The target, an archaeal PIN domain ribonuclease of the VapC toxin family, presents a chemically mixed site. Nonpolar side chains on its helices lie among polar groups, charged residues and loop backbone, so a binder must cover hydrophobic surface while making up for the hydrogen bonds to water that it displaces.

Target sequence: MRFLDANIFIYAYYKPKRELTEEQKIMKERAKEIVRRINDGEEVITTVVHISEVCNILKRAMKLHDLQTFLIGLYSMDNVKIVDVSENLYFTAIGLMDEFKLDPNDCLAVLVMEKESINEIYTFDKGFDNVSWIKRLP

Starting minibinder, 66 residues: NIEEALKGLTPRQLEILEAFGGLASKGQLESVLAIIAWLKGKMSTKETMEFLREAKERRRAERRAQ

Structure prediction before any mutation:
Amino acid sequence: MRFLDANIFIYAYYKPKRELTEEQKIMKERAKEIVRRINDGEEVITTVVHISEVCNILKRAMKLHDLQTFLIGLYSMDNVKIVDVSENLYFTAIGLMDEFKLDPNDCLAVLVMEKESINEIYTFDKGFDNVSWIKRLP
Amino acid sequence: NIEEALKGLTPRQLEILEAFGGLASKGQLESVLAIIAWLKGKMSTKETMEFLREAKERRRAERRAQ
């Protein structure tokens, strides 16, 4: 099982108005490959906070009905575990920001990964290289 | 018949459903068909959400019993 970071969905589905650079096209294609693995049944875990992050960005480039379709589909998948986030868990994540040099949502991902004994994360954020036991994919 | 159900959807809807199309072969066909019916206006949002939640819980219960 791998942790799924929000930016995988953003890269896969966000459609900016301007033309993508060649690097951005490569990252989008890699994100789509990960989405295909999940669609084929690969088990992943994420949090409601990371889902909210996806929504806040995708709403800028997607009709609300299309966004609703995406979210309903994601929640219907048996292989996508979406965990709740308590006030205390998020407060703990805030407290780890200076140790990991990560934003609070990334620290939350680290906490959930540790709790679930998961050491691999799907993300484009190189900041996870700061955590020695985490393997970043791709 | 998922191919027949996909007729009439917009290219964007089809792109979004690409993330879920493999669920049909993974024993989740009923969920994919419900989402498609909802997109076509054949099911209300409330009916669709209830159906999807119940179907997922039924599949989860079946896996735990094995």

All structures and effects on binding described here are computational predictions, not measurements. Each candidate is made from, and compared with, the incumbent, meaning the best design so far.

## Candidate 1: position 56

The mutation is K to R at position 56, in binder helix 4, where the lysine hydrogen bonds to the backbone of target Y75 and M77. The variant is predicted to associate less readily than the incumbent and is set aside. It cannot be placed reliably on the target, so its contacts are unknown. Arginine keeps the charge, but its broad guanidinium group may fit these backbone carbonyls less well than a compact ammonium group.

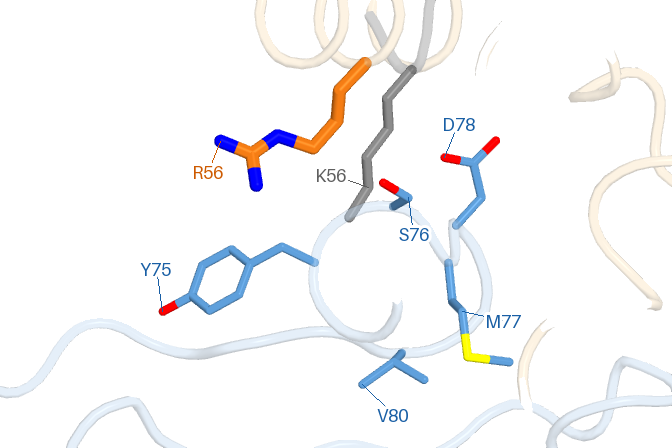
K to R at position 56, with the old side chain in gray, the new one in orange, and target Y75, S76, M77 and D78 in blue. Throughout, dashed lines are the polar contacts of just the one model drawn; a bond that most other predictions lack is treated as absent in the text.

## Candidate 2: position 56

The same backbone-bonding lysine changes from K to E at position 56. Predicted recognition of the target is poorer, and lysine stays. The bound arrangement is again uncertain. Glutamate cannot donate hydrogen bonds to carbonyls and may be repelled by target D78; taken with the arginine result, this suggests that both charge and shape matter.

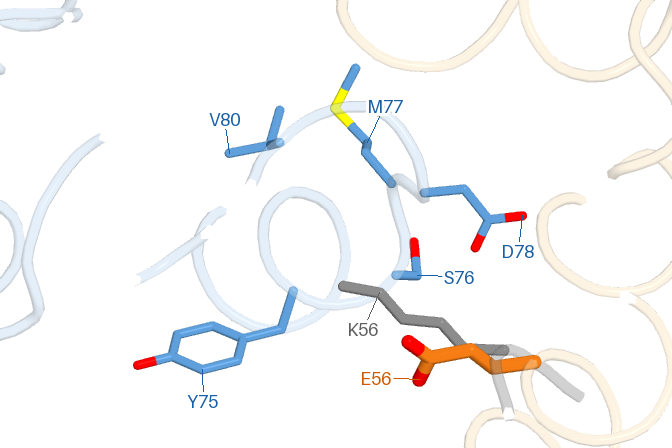
K to E at position 56, beside target Y75, S76, M77 and D78.

## Candidate 3: position 18

E to R at position 18 reverses a charge in binder helix 2, at a residue whose backbone hydrogen bonds to target N39. Modelled in complex, the variant seems about equal as a binder and is not adopted. The backbone bond persists, as neighbouring bonds to target N39 rearrange. A contact made through the main chain probably depends little on the side chain.

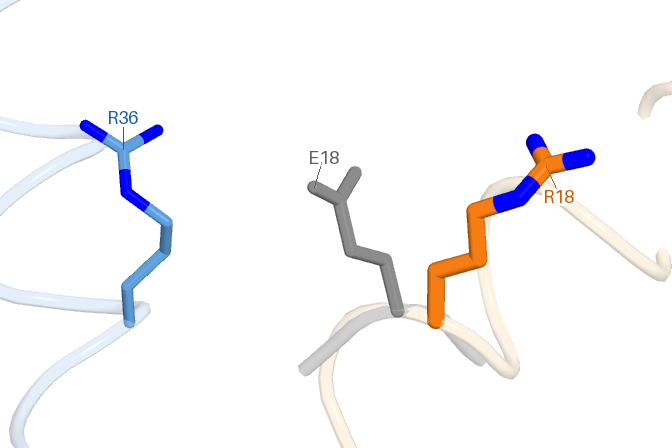
E to R at position 18, with target R36.

## Candidate 4: position 20

F to N at position 20 removes a helix 2 ring that rests against target F70, G73, L74 and M77, while the residue's backbone bonds to target N39. Predicted binding roughly holds, and the incumbent stays. Asparagine remains against target G73 and hydrogen bonds to the backbone of target T69 and F70, and binder R12 gains a salt bridge to target D66. These polar contacts may offset the lost hydrophobic ones.

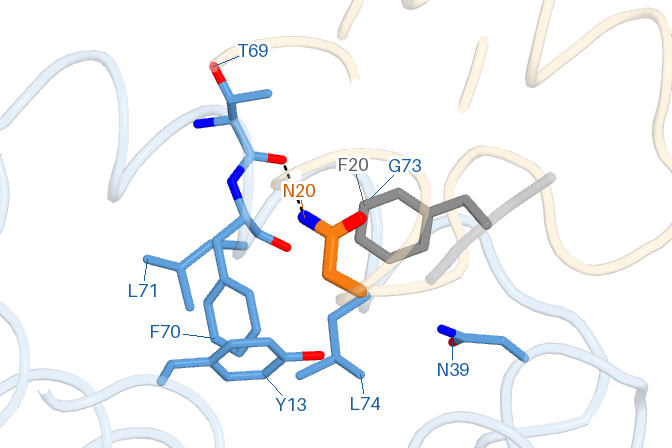
F to N at position 20, with the old binder superposed on the new pose, near target T69, F70, G73 and L74.

## Candidate 5: positions 11 and 38

This candidate combines P to E at position 11, in helix 2, with W to H at position 38, in helix 3. The proline has no persistent target contact, whereas the tryptophan lies against target H65, Q68, T69 and I72. The variant is predicted to be a stronger binder and becomes the incumbent.

Binder E11 also lacks a lasting contact. The histidine gives up target I72 but keeps the other neighbours, adding a hydrogen bond to target T69 and another, through its backbone, to target H65. Elsewhere, binder Q13 gains a bond to target D66. A smaller, more polar ring plausibly suits this polar helix face, although neither mutation is tested alone.

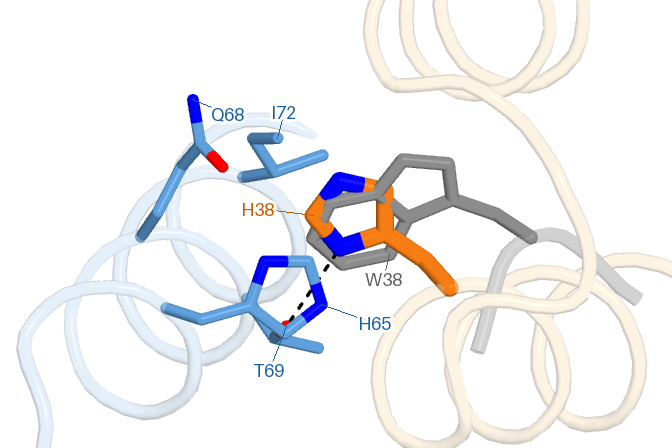
W to H at position 38, with target H65, Q68, T69 and I72.

## Candidate 6: position 19

The mutation is A to L at position 19, in helix 2, where alanine only grazes target Y13, V35, N39, F70 and M77. The variant is expected to associate more readily and is carried forward. Leucine settles among target F9, V35, I38, F70 and M77. It probably fills a hydrophobic pocket that a methyl group leaves largely empty, outweighing the loss of the backbone bond from binder F20 to target N39.

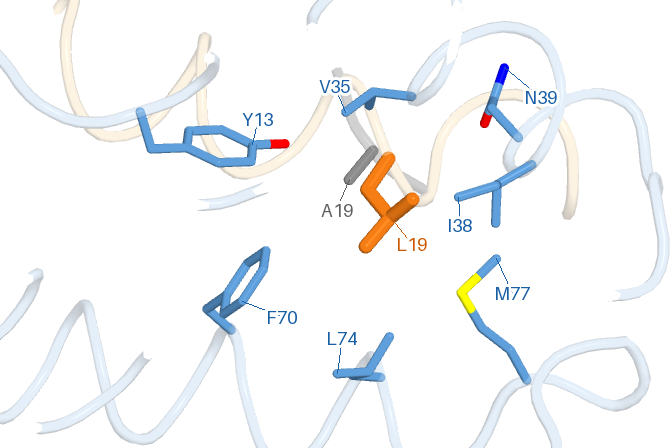
A to L at position 19, among target V35, I38, F70 and M77.

## Candidate 7: position 63

R to Y at position 63 replaces a helix 4 arginine that forms a salt bridge with target D78. Computed recognition is about equal to the incumbent's, and arginine is retained. Tyrosine makes no lasting target contact. The bridge thus appears dispensable, perhaps because ion pairs at an interface's edge compete with water.

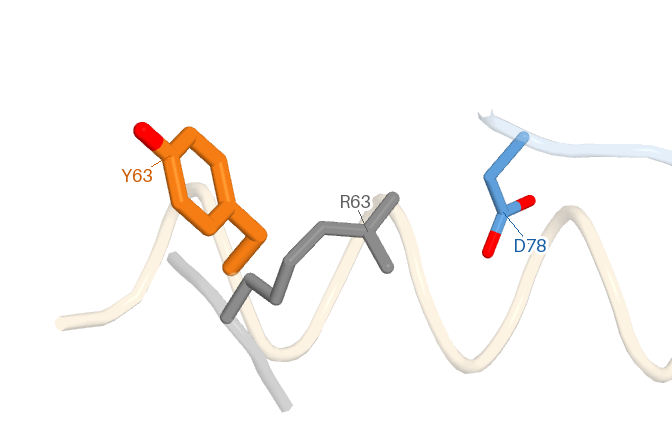
R to Y at position 63, with target D78.

## Candidate 8: position 20

F to L at position 20 puts an aliphatic side chain in place of the ring that meets target F70, G73, L74 and M77. In the modelled complex, the variant appears a much weaker binder, and it is discarded. The new leucine loses target M77, and neighbouring binder L19 loses target I38 and M77, suggesting that their shared packing is disturbed. Since asparagine is tolerated, the ring itself is not essential; leucine may lose part of its fit without offering compensating hydrogen bonds.

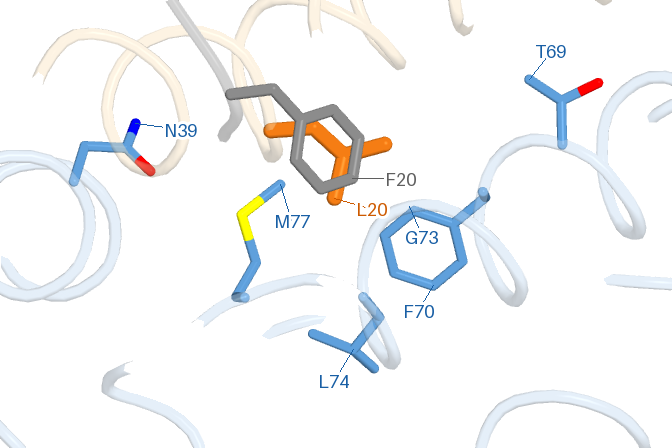
F to L at position 20, with target F70, G73, L74 and M77.

## Candidate 9: positions 23 and 42

L to M at position 23, in helix 2, accompanies K to E at position 42, in a binder loop. Neither original residue consistently touches the target in the incumbent. Predicted binding improves, and both mutations are kept. Methionine only brushes target S76 and M77, and glutamate finds no regular partner. Binder R59 comes to lie against target D78, while binder K26 loses its packing against target D40. These small shifts do not clearly explain the gain, which cannot be assigned to either mutation.

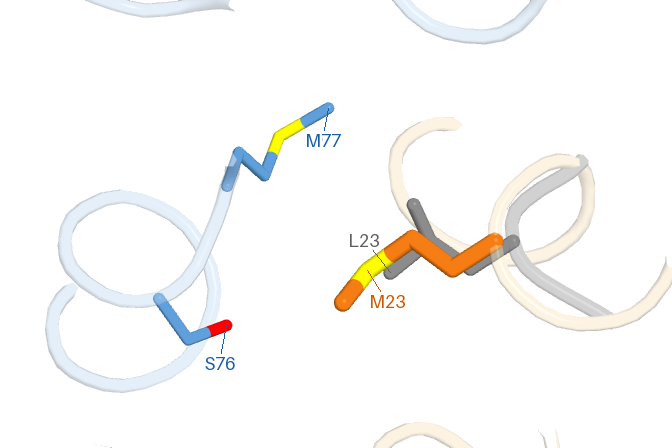
L to M at position 23, with target S76 and M77.

## Candidate 10: position 26

The mutation is K to F at position 26, in helix 2, where lysine hydrogen bonds to the backbone of target N39 and D40. The variant is computed to be about as effective a binder as the incumbent, which remains in place. The ring rests against target D40 and G41, apparently trading hydrogen bonds for surface contact of similar value.

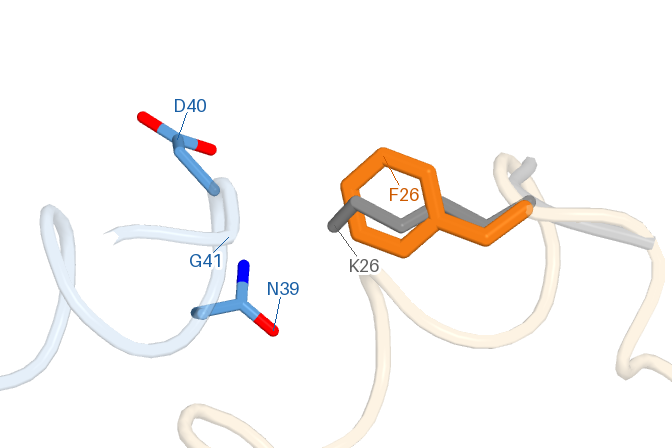
K to F at position 26, with target N39, D40 and G41.

## Candidate 11: positions 15 and 38

E to V at position 15 is paired with H to Y at position 38. The helix 2 glutamate forms a salt bridge with target K15, and the histidine lies along target H65, Q68 and T69, bonding to H65 and T69. The variant is predicted to associate far less readily and is dropped.

Valine touches target Y13 but cannot form the bridge. Tyrosine hydrogen bonds to target H65 and Q68 and reaches I72, but loses the bond to T69. Binder R12 and Q13 also lose their bonds to target A61 and D66, respectively. Erosion of this polar network is a likely cause, though the mutations' shares are unresolved.

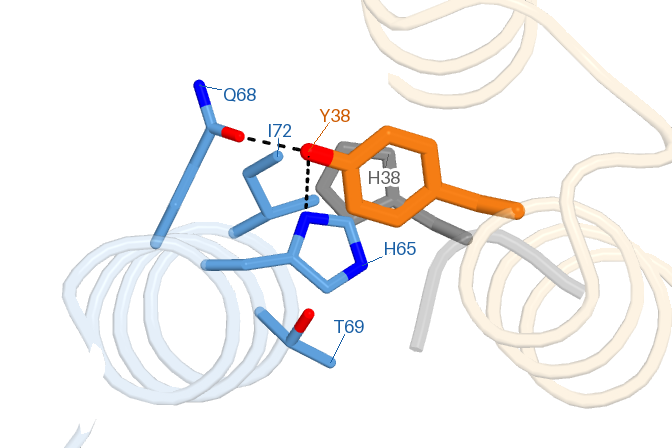
H to Y at position 38, with target H65, Q68, T69 and I72.

## Candidate 12: position 26

K to R at position 26 changes the cationic group that bonds to the backbone of target N39 and D40. Predicted recognition is improved, and the variant becomes the incumbent. Arginine keeps the same partners, while the backbones of binder E15 and F20 gain bonds to target Y13 and N39, respectively. Its longer reach may let helix 2 seat better, although the direct contacts alone do not explain the difference.

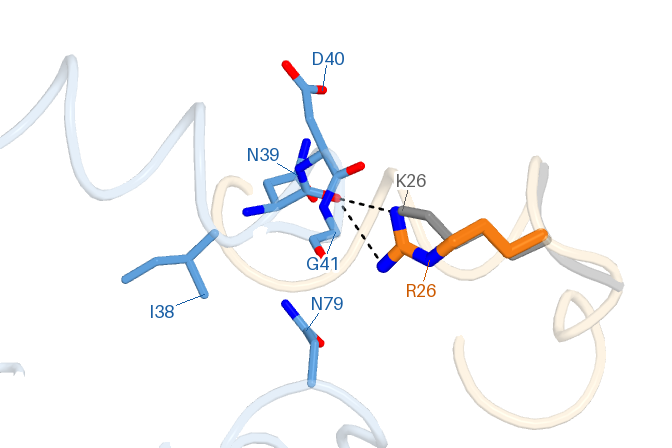
K to R at position 26, with target I38, N39, D40 and G41.

## Candidate 13: position 12

R to S at position 12 shortens a helix 2 residue that bonds to the backbone of target Y13 and A61 and lies against the like-charged target K15. As modelled, the variant seems little different as a binder and is not kept. Serine has only marginal contact with target K15, and binder E15 gains a salt bridge to target K32. That bridge and relief of repulsion may balance the lost hydrogen bonds.

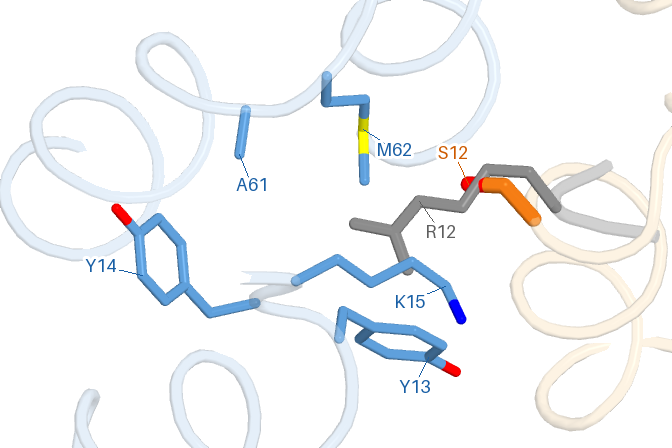
R to S at position 12, with target Y13, K15 and A61.

## Candidate 14: positions 26 and 52

The mutations are R to H at position 26 and L to Q at position 52. The arginine bonds to the backbone of target N39 and D40, and the leucine, in helix 4, touches target S76. Predicted binding worsens sharply, and the incumbent stands. Histidine retains target D40 but loses N39, and the backbone of binder F20 also releases target N39. Glutamine still meets target S76, but binder K56 no longer does. Shorter reach at position 26, added polarity at position 52, or both may be responsible.

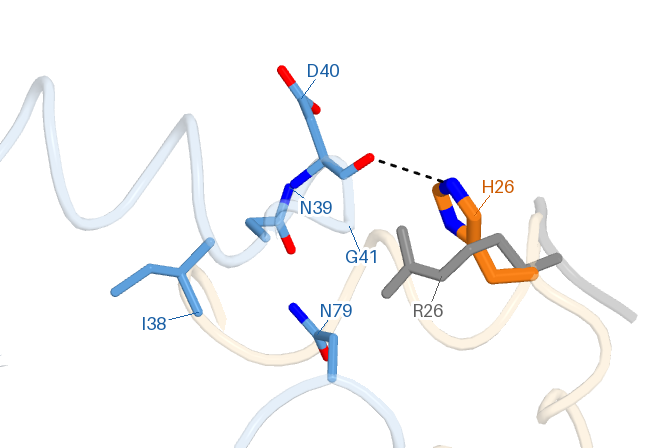
R to H at position 26, with target N39, D40 and G41.

## Candidate 15: position 19

L to F at position 19 enlarges the residue lodged among target F9, V35, I38, F70 and M77. The variant is predicted to be a far weaker binder, so leucine stays. The ring keeps these neighbours and adds target L74, but hydrogen bonds from binder F20 to target N39 and from binder R26 to target D40 disappear. The pocket seems to have a preferred size: alanine underfills it, whereas phenylalanine may displace the helix.

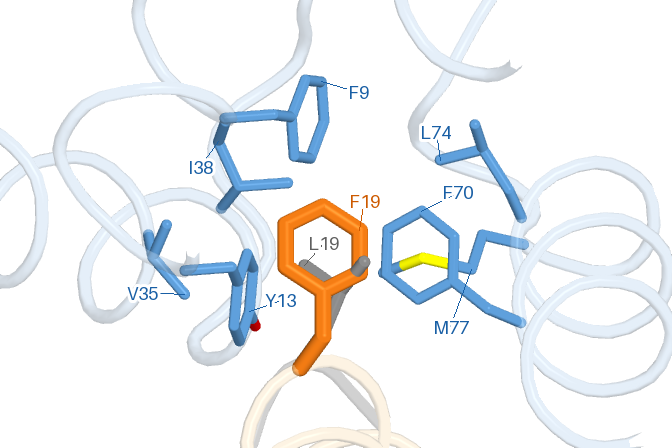
L to F at position 19, among target F9, V35, I38, F70, L74 and M77.

## Candidate 16: position 38

H to S at position 38 removes the ring that lies along target H65, Q68 and T69 and bonds to T69. The variant is expected to associate less readily and is set aside. Serine preserves the hydrogen bonds to target H65 and T69 but no longer covers H65 or Q68. Histidine therefore probably contributes surface contact as well as hydrogen bonding.

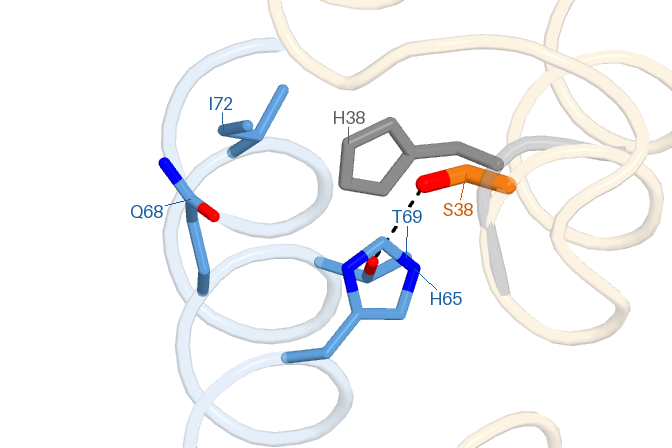
H to S at position 38, with target H65, Q68, T69 and I72.

## The resulting design

The overall best is candidate 12, which has a confidently modelled interface and is predicted to bind far better than the starting design. It carries P to E at position 11, A to L at 19, L to M at 23, K to R at 26, W to H at 38 and K to E at 42.

Final sequence: NIEEALKGLTERQLEILELFGGMASRGQLESVLAIIAHLKGEMSTKETMEFLREAKERRRAERRAQ

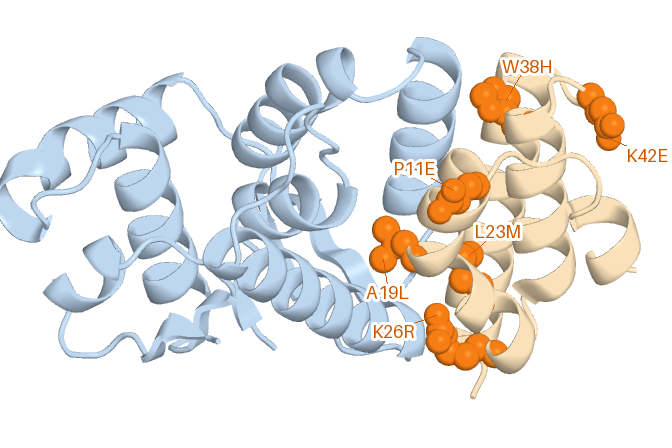
The final complex, with the target in pale blue, the binder in pale orange and side chains that differ from the start as orange spheres.

The predictions favor a closely fitted hydrophobic centre on binder helix 2: leucine at position 19, in the pocket formed by target F9, V35, I38, F70 and M77, and phenylalanine beside it at 20, where asparagine is also tolerated through different contacts. Around this centre they favor donors for the target's backbone, namely arginine at position 26 for target N39 and D40, and lysine at 56 for target Y75 and M77. At position 38 they favor histidine, which both covers and hydrogen bonds to the polar face around target T69.

Binder positions 12, 18 and 63 tolerate the substitutions tried. The predictions disfavor alanine or phenylalanine at 19, leucine at 20, serine at 38, and arginine or glutamate at 56. They also disfavor valine at 15 with tyrosine at 38, and histidine at 26 with glutamine at 52, each tested only as a pair.